The surface this nanobody covered was a patch where part of a helix, short stretches of strand and the neighbouring loops came together. It belongs to a Bacillales protein listed as an amino acid transporter, and the sequence used may be just one domain. Structures and effects on binding were all computed, not measured.

The target: MSFEQCQYVTSLMAKFNKTWFIAGGWAIDLFMEKETREHKDIEIAIYRKDQLNLKTYLRELDFRKVIKSEFHNWENEFLELPIHEIHATNKSNGDKIEVLLNESKDNDWEFRRDLRICSPLNSVWSYSETGIPYLNPEIVLLYKAKNTREKDHQDFITVKDHLDNKKRQWLKSALELHEPEHKWIQFLI

The starting nanobody: QVQLVESGGGLVQAGGSLRLSCAASGRTFKKYLMAWFRQAPGKEREFVAAVLSKGFPFYADSVKGRFTISRDNAKNTVFLQMNSLKPEDTAVYYCAARDLRTFGLDVDAFAYWGQGTQVTVSS

This is the structural model for those sequences.
């Protein structure tokens, strides 16, 4: 059964009443409607303001925050930037979910690395044919543009011709602001 | 705008089975998460089961293994197969629809409701 990890997370999050979506490489595959490569981890995103709602909702899981690539216990404090990554582990089976804290202000999503880049909250994610919410690929690729790895470049090549003109121009404009020297810009026409 | 009409309720003995149907009218049935809720006399309406547009189901713990939710997008219909019924399953069962852009399975997440169908399980 394809997308088994995504379906598991969707079941886990079914009663969570705040916005969340699959992020990272799995979001690319959900957009493409097929598994385009192997993925080791599953990432979801929530808005920073909803972090304590998530902690309460998943209180049975073990939460760790990431500071400078190191894991620390997450007690009861509200996490602020630059902290943007937390890991949740199911104690009973060891399953892990990466949770990315996205920024929102009023009715806009904001790119944490460059606040000049934003979009209406409803325009940054979609749902798959099976109803799984996922971060739109142009935004996933924007995140991957910083320190682009080989697999990130492969994700770009896989996706670029499947982006409609609006998504391509959005990504191009965002890169021109944030990573003006990025090699992807020349391919976004 | 979706209109929902439930059917299939009735009186059944404990241990028996019943199949509820919900016919949906209006556009784009596939854009909704469909759900069943129930309300027993004197109690709040509670979640029973939900199904995503391509058939992925969710269940309340109290009904897991006994109830099966499904949907037919071509016929704009959602079903609830209820097996091994117990007297505590006695309630009015409501069909409900939630936009996929909304989150959660609480009553207030659902914008559209049917009028309900009575299920009575005798001991």
């Amino acid at each position: 059964m394809s997308f088994e990890q995504c379906q598991y997370v969707t079941s886990l999050m079914a009663k969570f009443n705040k916005t969340w979506f699959i992020a990272g490489g799995w979001a690319i595959d959900l957009f493409m409607e097929k598994e385009t490569r192997e993925h080791k981890d599953i990432e979801i995103a929530i808005y920073r303001k909803d972090q304590l709602n998530l902690k309460t909702y998943l209180r049975e899981l073990d939460f760790r925050k990431v500071i400078k690539s190191e894991f620390h216990n997450w007690e009861n404090e509200f996490l602020e930037l630059p902290i943007h990554e937390i890991h949740a582990t199911n104690k009973s089976n060891g399953d892990k979910i990466e949770v990315l804290l996205n920024e929102s202000k009023d009715n806009d999503w904001e790119f944490r690395r460059d606040l000049r880049i934003c979009s209406p909250l409803n325009s940054v994610w979609s749902y798959s044919e099976t109803g799984i919410p996922y971060l739109n690929p142009e935004i996933v690729l924007l995140y991957k543009a910083k320190n682009t790895r080989e697999k990130d470049h492969q994700d770009f090549i896989t996706v670029k011709d499947h982006l409609d003109n609006k998504k391509r121009q959005w990504l191009k404009s965002a890169l021109e602001l944030h990573e003006p020297e990025h090699k992807w810009i020349q391919f976004l026409i | 705008q979706v209109q929902l009409v439930e059917s299939g309720g009735g009186l059944v003995q404990a241990g028996g089975s019943l199949r509820l149907s919900c016919a949906a009218s209006g556009r784009t049935f596939k854009k909704y998460l469909m759900a069943w809720f129930r309300q027993a006399p004197g109690k709040e309406r509670e979640f029973v089961a939900a199904v995503l547009s391509k058939g992925f189901p969710f269940y309340a713990d109290s009904v897991k293994g006994r109830f099966t939710i499904s949907r037919d997008n071509a016929k704009n219909t959602v079903f609830l197969q209820m097996n091994s019924l117990k007297p505590e399953d006695t309630a009015v069962y409501y069909c409900a629809a939630r936009d996929l852009r909304t989150f959660g399975l609480d009553v207030d997440a659902f914008a559209y409701w049917g009028q309900g169908t009575q299920v009575t399980v005798s001991s």

Numbering runs straight along each chain, with no antibody scheme. The binder's CDR2 loop lay against the target's helix (Q7 to A14) and its E129 to G131 loop, while CDR3 reached from A14 to W20 and across to N122, W125, Y127 and P133. Each mutant was compared with the parent sequence, meaning the best design up to that point. All replacements were in the binder.

The first mutant was G104E, at a CDR3 glycine whose backbone hydrogen-bonded to that of the target's F16. It ranked far lower, and the model could not place it with confidence. Such a close approach of two backbones probably left little room for a side chain.

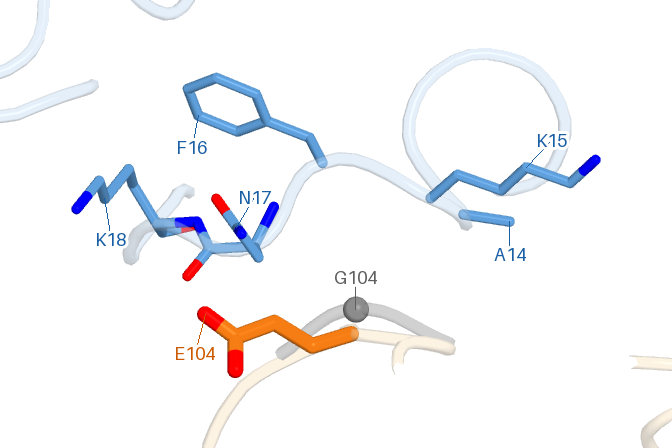
G104E laid onto the parent's pose near target A14 to K18, with the old residue in gray, the new in orange and the target in blue. Only one of the repeated predictions is pictured each time, with dashes for its possible hydrogen bonds; the description keeps to bonds found in a majority of the models.

L100I reshaped a leucine that rested on the target's Y127. Computed binding went down. The isoleucine still touched Y127 and even gained a hydrogen bond to it through the binder's backbone, so the contacts alone did not explain the loss.

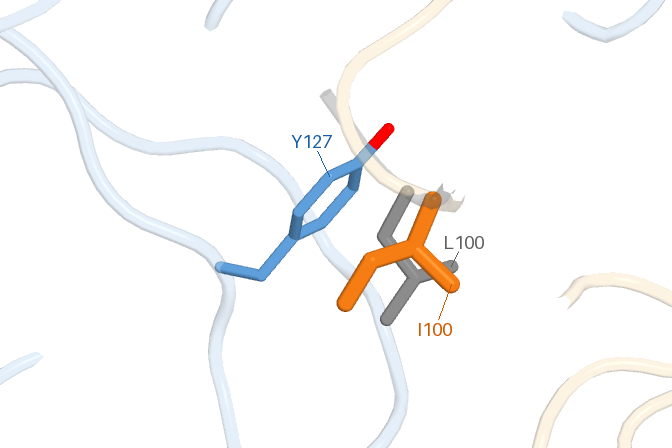
L100I beside target Y127.

In CDR2, L52T replaced a leucine lying against the target's G131. The calculation strongly disfavored it and gave no reliable pose. Glycine leaves its backbone exposed, and the shorter, more polar threonine may have covered it less well.

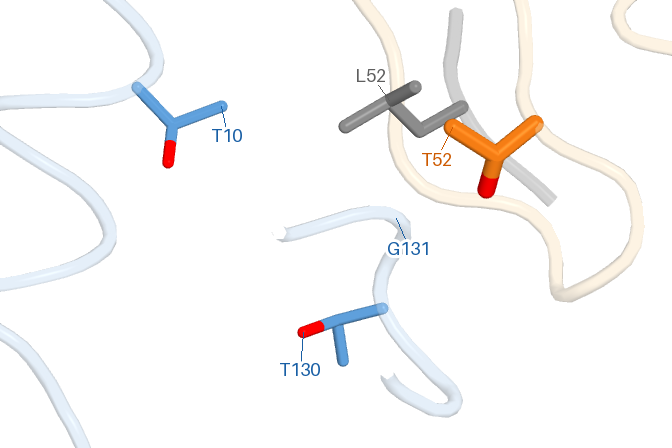
L52T with target T10, T130 and G131.

L100Y put an aromatic ring in place of the leucine on the target's Y127. By the model, this mutant was much less likely to bind, and its position was uncertain. Two tyrosines can stack, but together with the isoleucine result this suggested a spot fitted to leucine's particular shape.

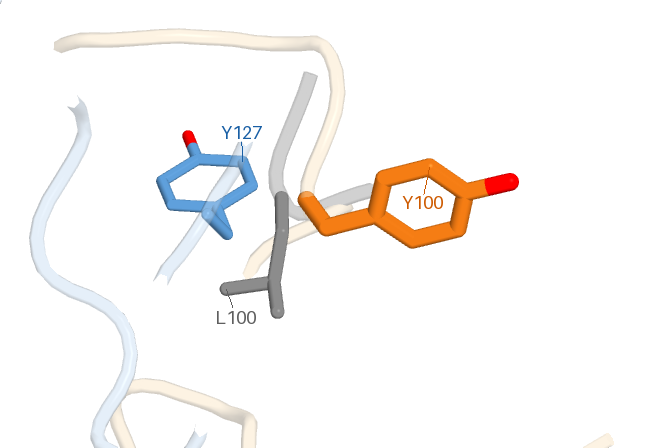
L100Y next to target Y127.

G104Y and L105P came together, changing the glycine bonded to the target's F16 and the leucine against its A14 and K15. The pair ranked far lower, with no dependable pose. Tyrosine adds bulk and proline restricts the backbone, and either could have been responsible.

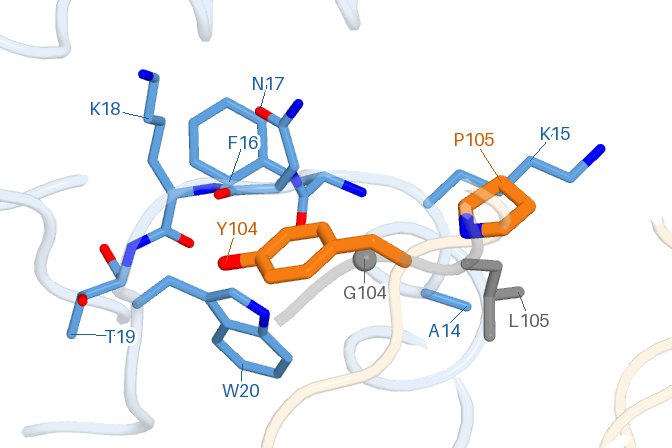
G104Y and L105P laid onto the parent's pose, with target A14 to W20.

The next mutant combined L52H, at the contact with the target's G131, and F103Y, at a ring nestled among the target's N17, K18, T19, W20, W125 and P133. Computed binding fell sharply, and no convincing complex emerged. Both replacements put polar atoms on nonpolar side chains, but their effects could not be separated.

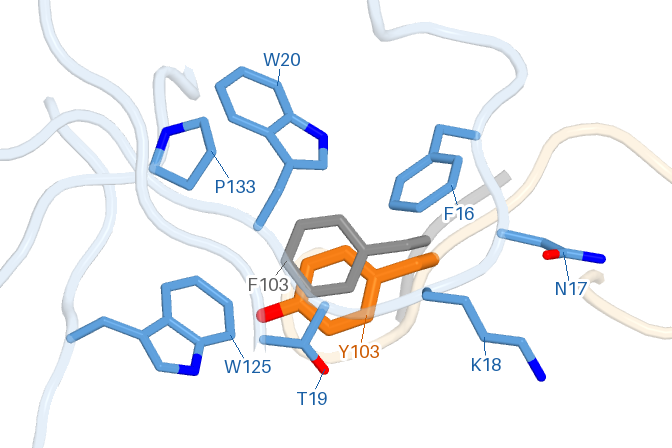
F103Y laid onto the parent's pose, among target F16 to W20, W125 and P133.

F56M and F103G removed two rings, one lying on the target's Q7 and S11 and the other in the pocket by its W20 and W125. This mutant was heavily disfavored and could not be placed reliably. Glycine would have left the pocket empty, a plausible cause, though the methionine may have contributed.

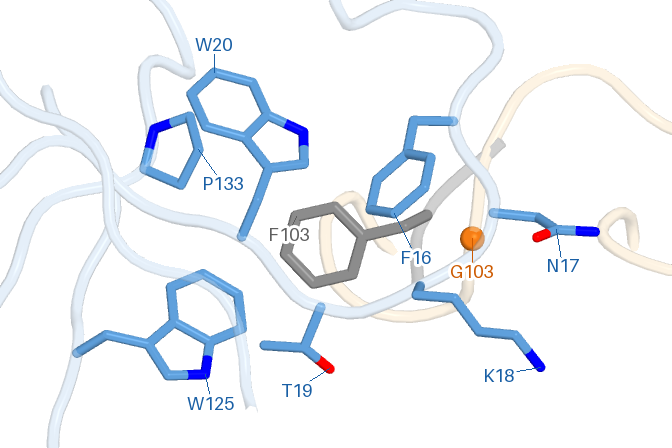
F103G laid onto the parent's pose, with target F16 to W20, W125 and P133.

L52R brought a long, charged side chain to the leucine's place over the target's G131. It ranked far below the parent sequence, without a trustworthy pose. As with threonine, the likely problem was losing a well-fitted nonpolar cover for the target's backbone.

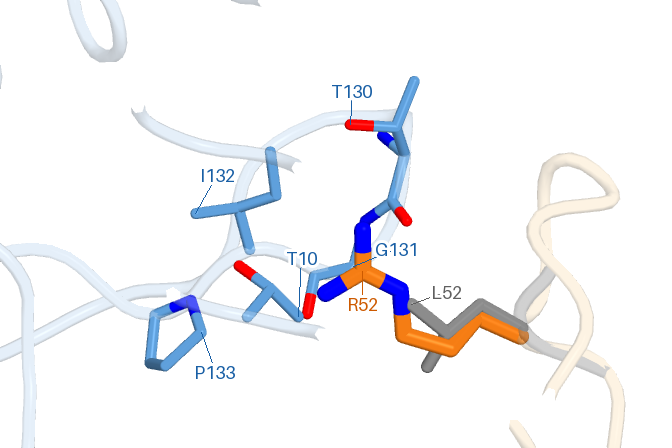
L52R laid onto the parent's pose near target T10 and T130 to P133.

F56H and F103K changed the phenylalanine on the target's helix and the one in its W20 pocket. The model found the mutant much less likely to bind and settled on no clear pose. Both sites became more polar, so neither replacement could be singled out.

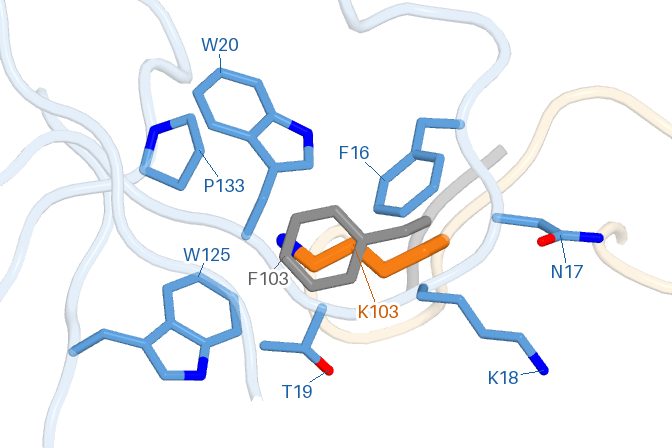
F103K laid onto the parent's pose, among target F16 to W20, W125 and P133.

F56R changed only the ring against the target's Q7 and S11. Computed binding dropped steeply, leaving the docking uncertain. Although those target residues are polar, this face of the helix seemed to prefer an uncharged, hydrophobic partner.

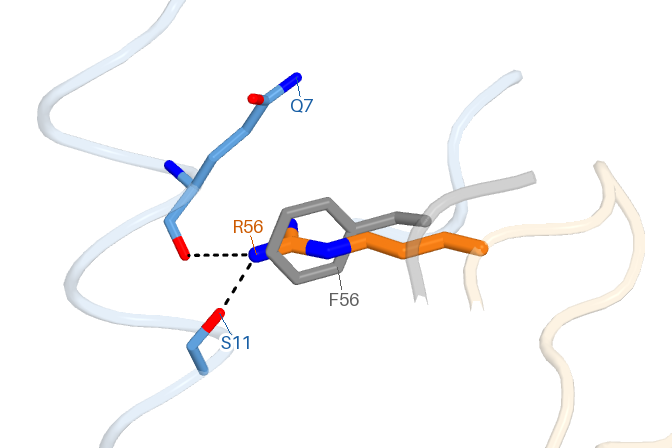
F56R beside target Q7 and S11.

With F103V, the ring that reached the target's W20, W125 and P133 became a small branched side chain. The calculation disfavored this by a wide margin and found no firm pose. Valine is hydrophobic too, so the pocket probably needed reach and a broad surface as well.

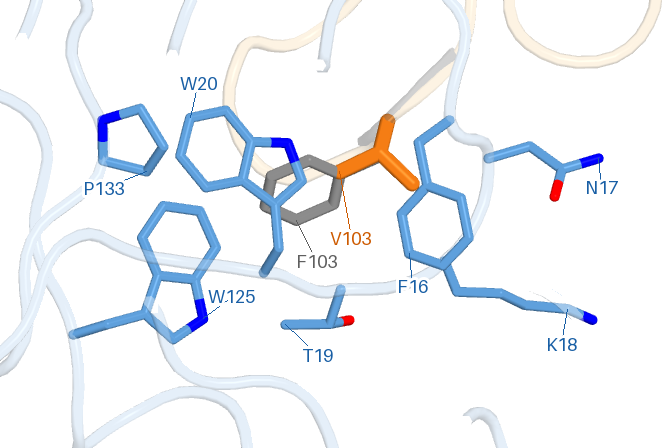
F103V laid onto the parent's pose, with target F16 to W20, W125 and P133.

L105F enlarged the leucine that touched the target's A14 and K15. The mutant ranked far lower and had no credible placement. A rigid ring may have been too bulky for the end of the helix.

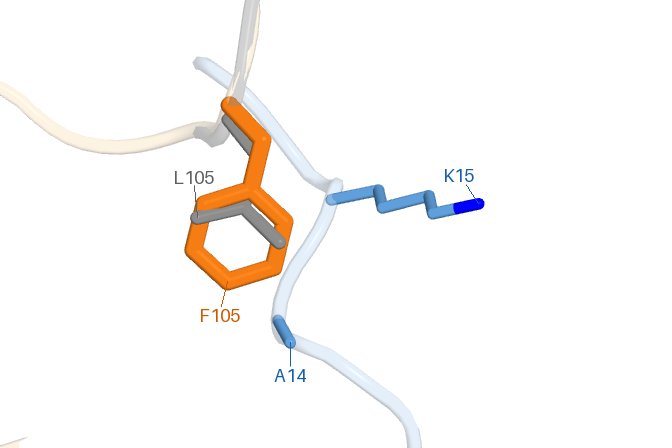
L105F laid onto the parent's pose near target A14 and K15.

R101N shortened an arginine that hydrogen-bonded to the backbone of the target's N122 and lay against its W125. Computed binding went down a long way. The asparagine only grazed those residues, presumably lacking the length that let arginine lie along the tryptophan and still reach the backbone.

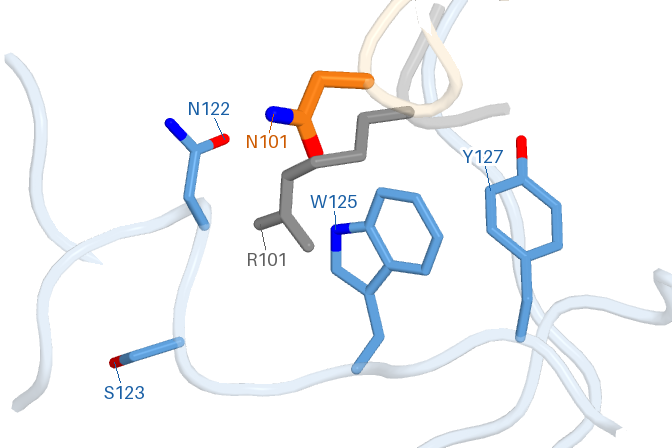
R101N with target N122, S123, W125 and Y127.

P57A replaced a CDR2 proline that had no consistent contact with the target. It ranked higher, and the mutant became the parent sequence. The alanine made no lasting contact either, so any benefit was probably indirect, perhaps through letting the loop settle differently.

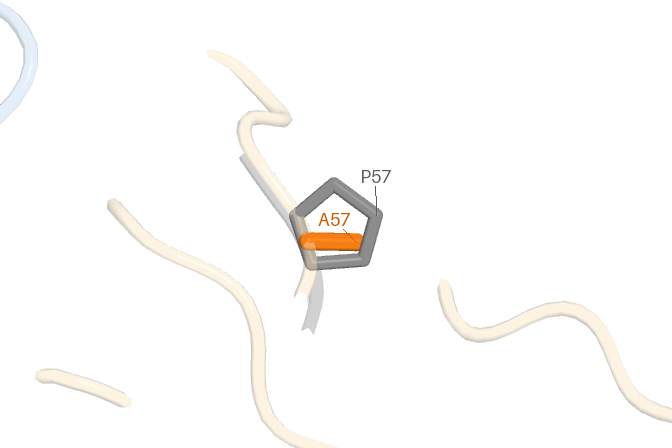
P57A, with no target residue close enough to be drawn.

Next door, F56L replaced the ring that in this parent sequence rested on the target's Q7 and T10. The calculation favored it, and it was kept alongside A57. Leucine touched the same residues, while the binder's K54 lost contact with the target's E129. Unlike arginine, leucine kept the site hydrophobic, and its smaller shape may have suited the helix better than the ring.

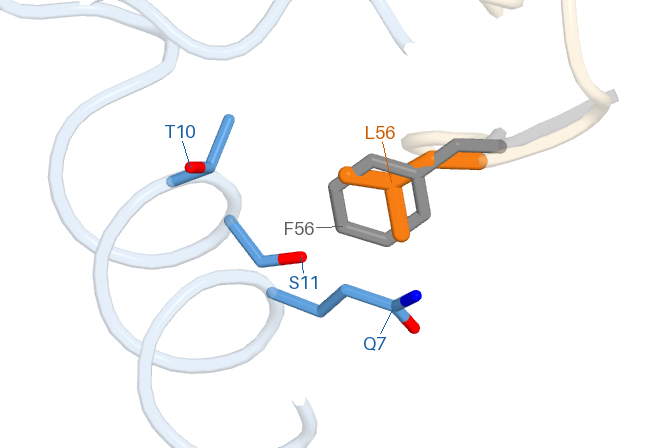
F56L against target Q7, T10 and S11.

S53P and K54G were made together, at a serine hydrogen-bonded to the backbone of the target's E129 and a lysine touching its T130. By the model, the mutant was more likely to bind, and both replacements were carried forward. The proline gave up the hydrogen bond but lay against the target's T130 and G131, and the glycine formed a backbone-to-backbone hydrogen bond with T130. Proline followed by glycine often makes a tight turn, which may have drawn the loops together, though neither was tested alone.

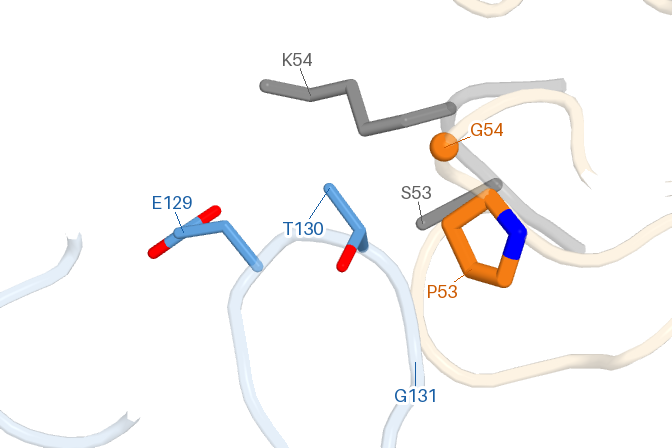
S53P and K54G with target E129, T130 and G131.

F103H and G104A altered the pocket-filling ring and the glycine bonded to the target's F16. Computed binding fell far below that of the parent sequence. The histidine kept the target's N17, K18 and T19 but lost W20, W125 and P133, and the alanine touched N17 with the F16 bond gone. The loop had apparently lost its seating, through either replacement or both.

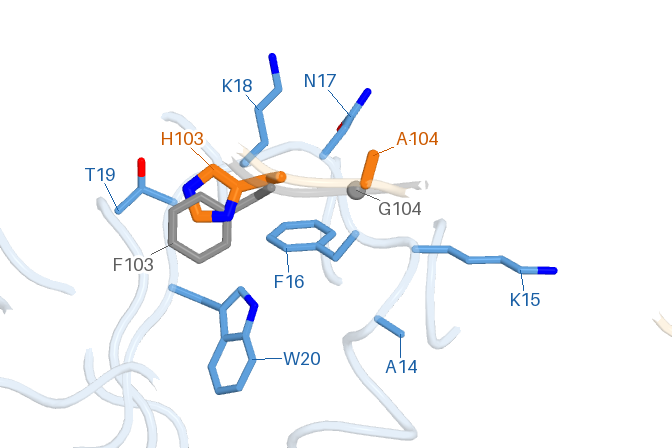
F103H and G104A with target A14 to W20.

F103R changed just the ring in the pocket by the target's W20 and W125. It ranked lower and was not kept. The arginine reached the target's N17, K18, W125 and P133 and hydrogen-bonded to the backbone of W20, but no longer packed against T19 or W20. It had the length valine lacked, yet a flexible, charged side chain probably filled the space less well than phenylalanine.

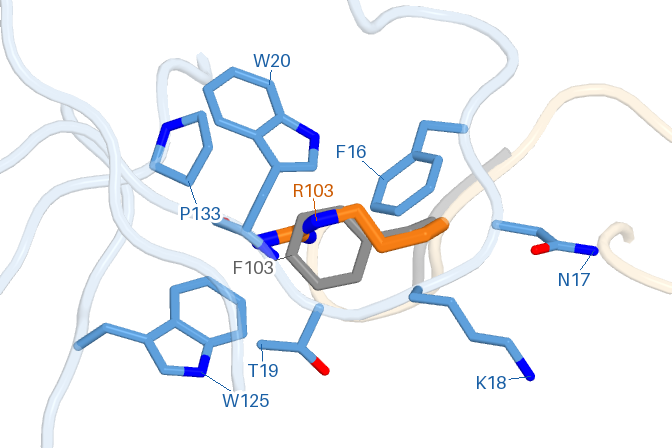
F103R among target F16 to W20, W125 and P133.

The best design overall carried S53P, K54G, F56L and P57A, all in CDR2. It ranked far higher than the starting nanobody, and its predicted interface was confident.

The final sequence: QVQLVESGGGLVQAGGSLRLSCAASGRTFKKYLMAWFRQAPGKEREFVAAVLPGGLAFYADSVKGRFTISRDNAKNTVFLQMNSLKPEDTAVYYCAARDLRTFGLDVDAFAYWGQGTQVTVSS

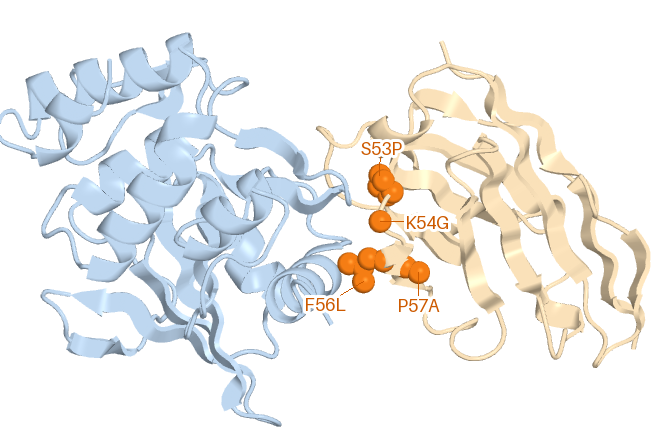
The whole final complex, with the target in pale blue, the binder in pale orange and the side chains that differ from the start as orange spheres.

On this target, the predictions favored keeping the binder's CDR3 as it was: phenylalanine at 103 for the pocket by W20, W125 and P133, glycine at 104 for the backbone bond to F16, and arginine at 101 to span W125 and N122. They also favored the binder's leucines at 52, 100 and 105, resting respectively on the target's G131, Y127, and A14 with K15. The room for computed gains lay in CDR2, with a proline-glycine pair at 53 and 54 against the target's T130 and G131, leucine at 56 on the helix, and alanine at 57. The binder's F58 also lay on the helix but was never varied. The calculation disfavored charge at 52, 56, 103 or 104, shorter side chains at 52, 101 or 103, aromatic rings at 100 or 105, and even isoleucine at 100.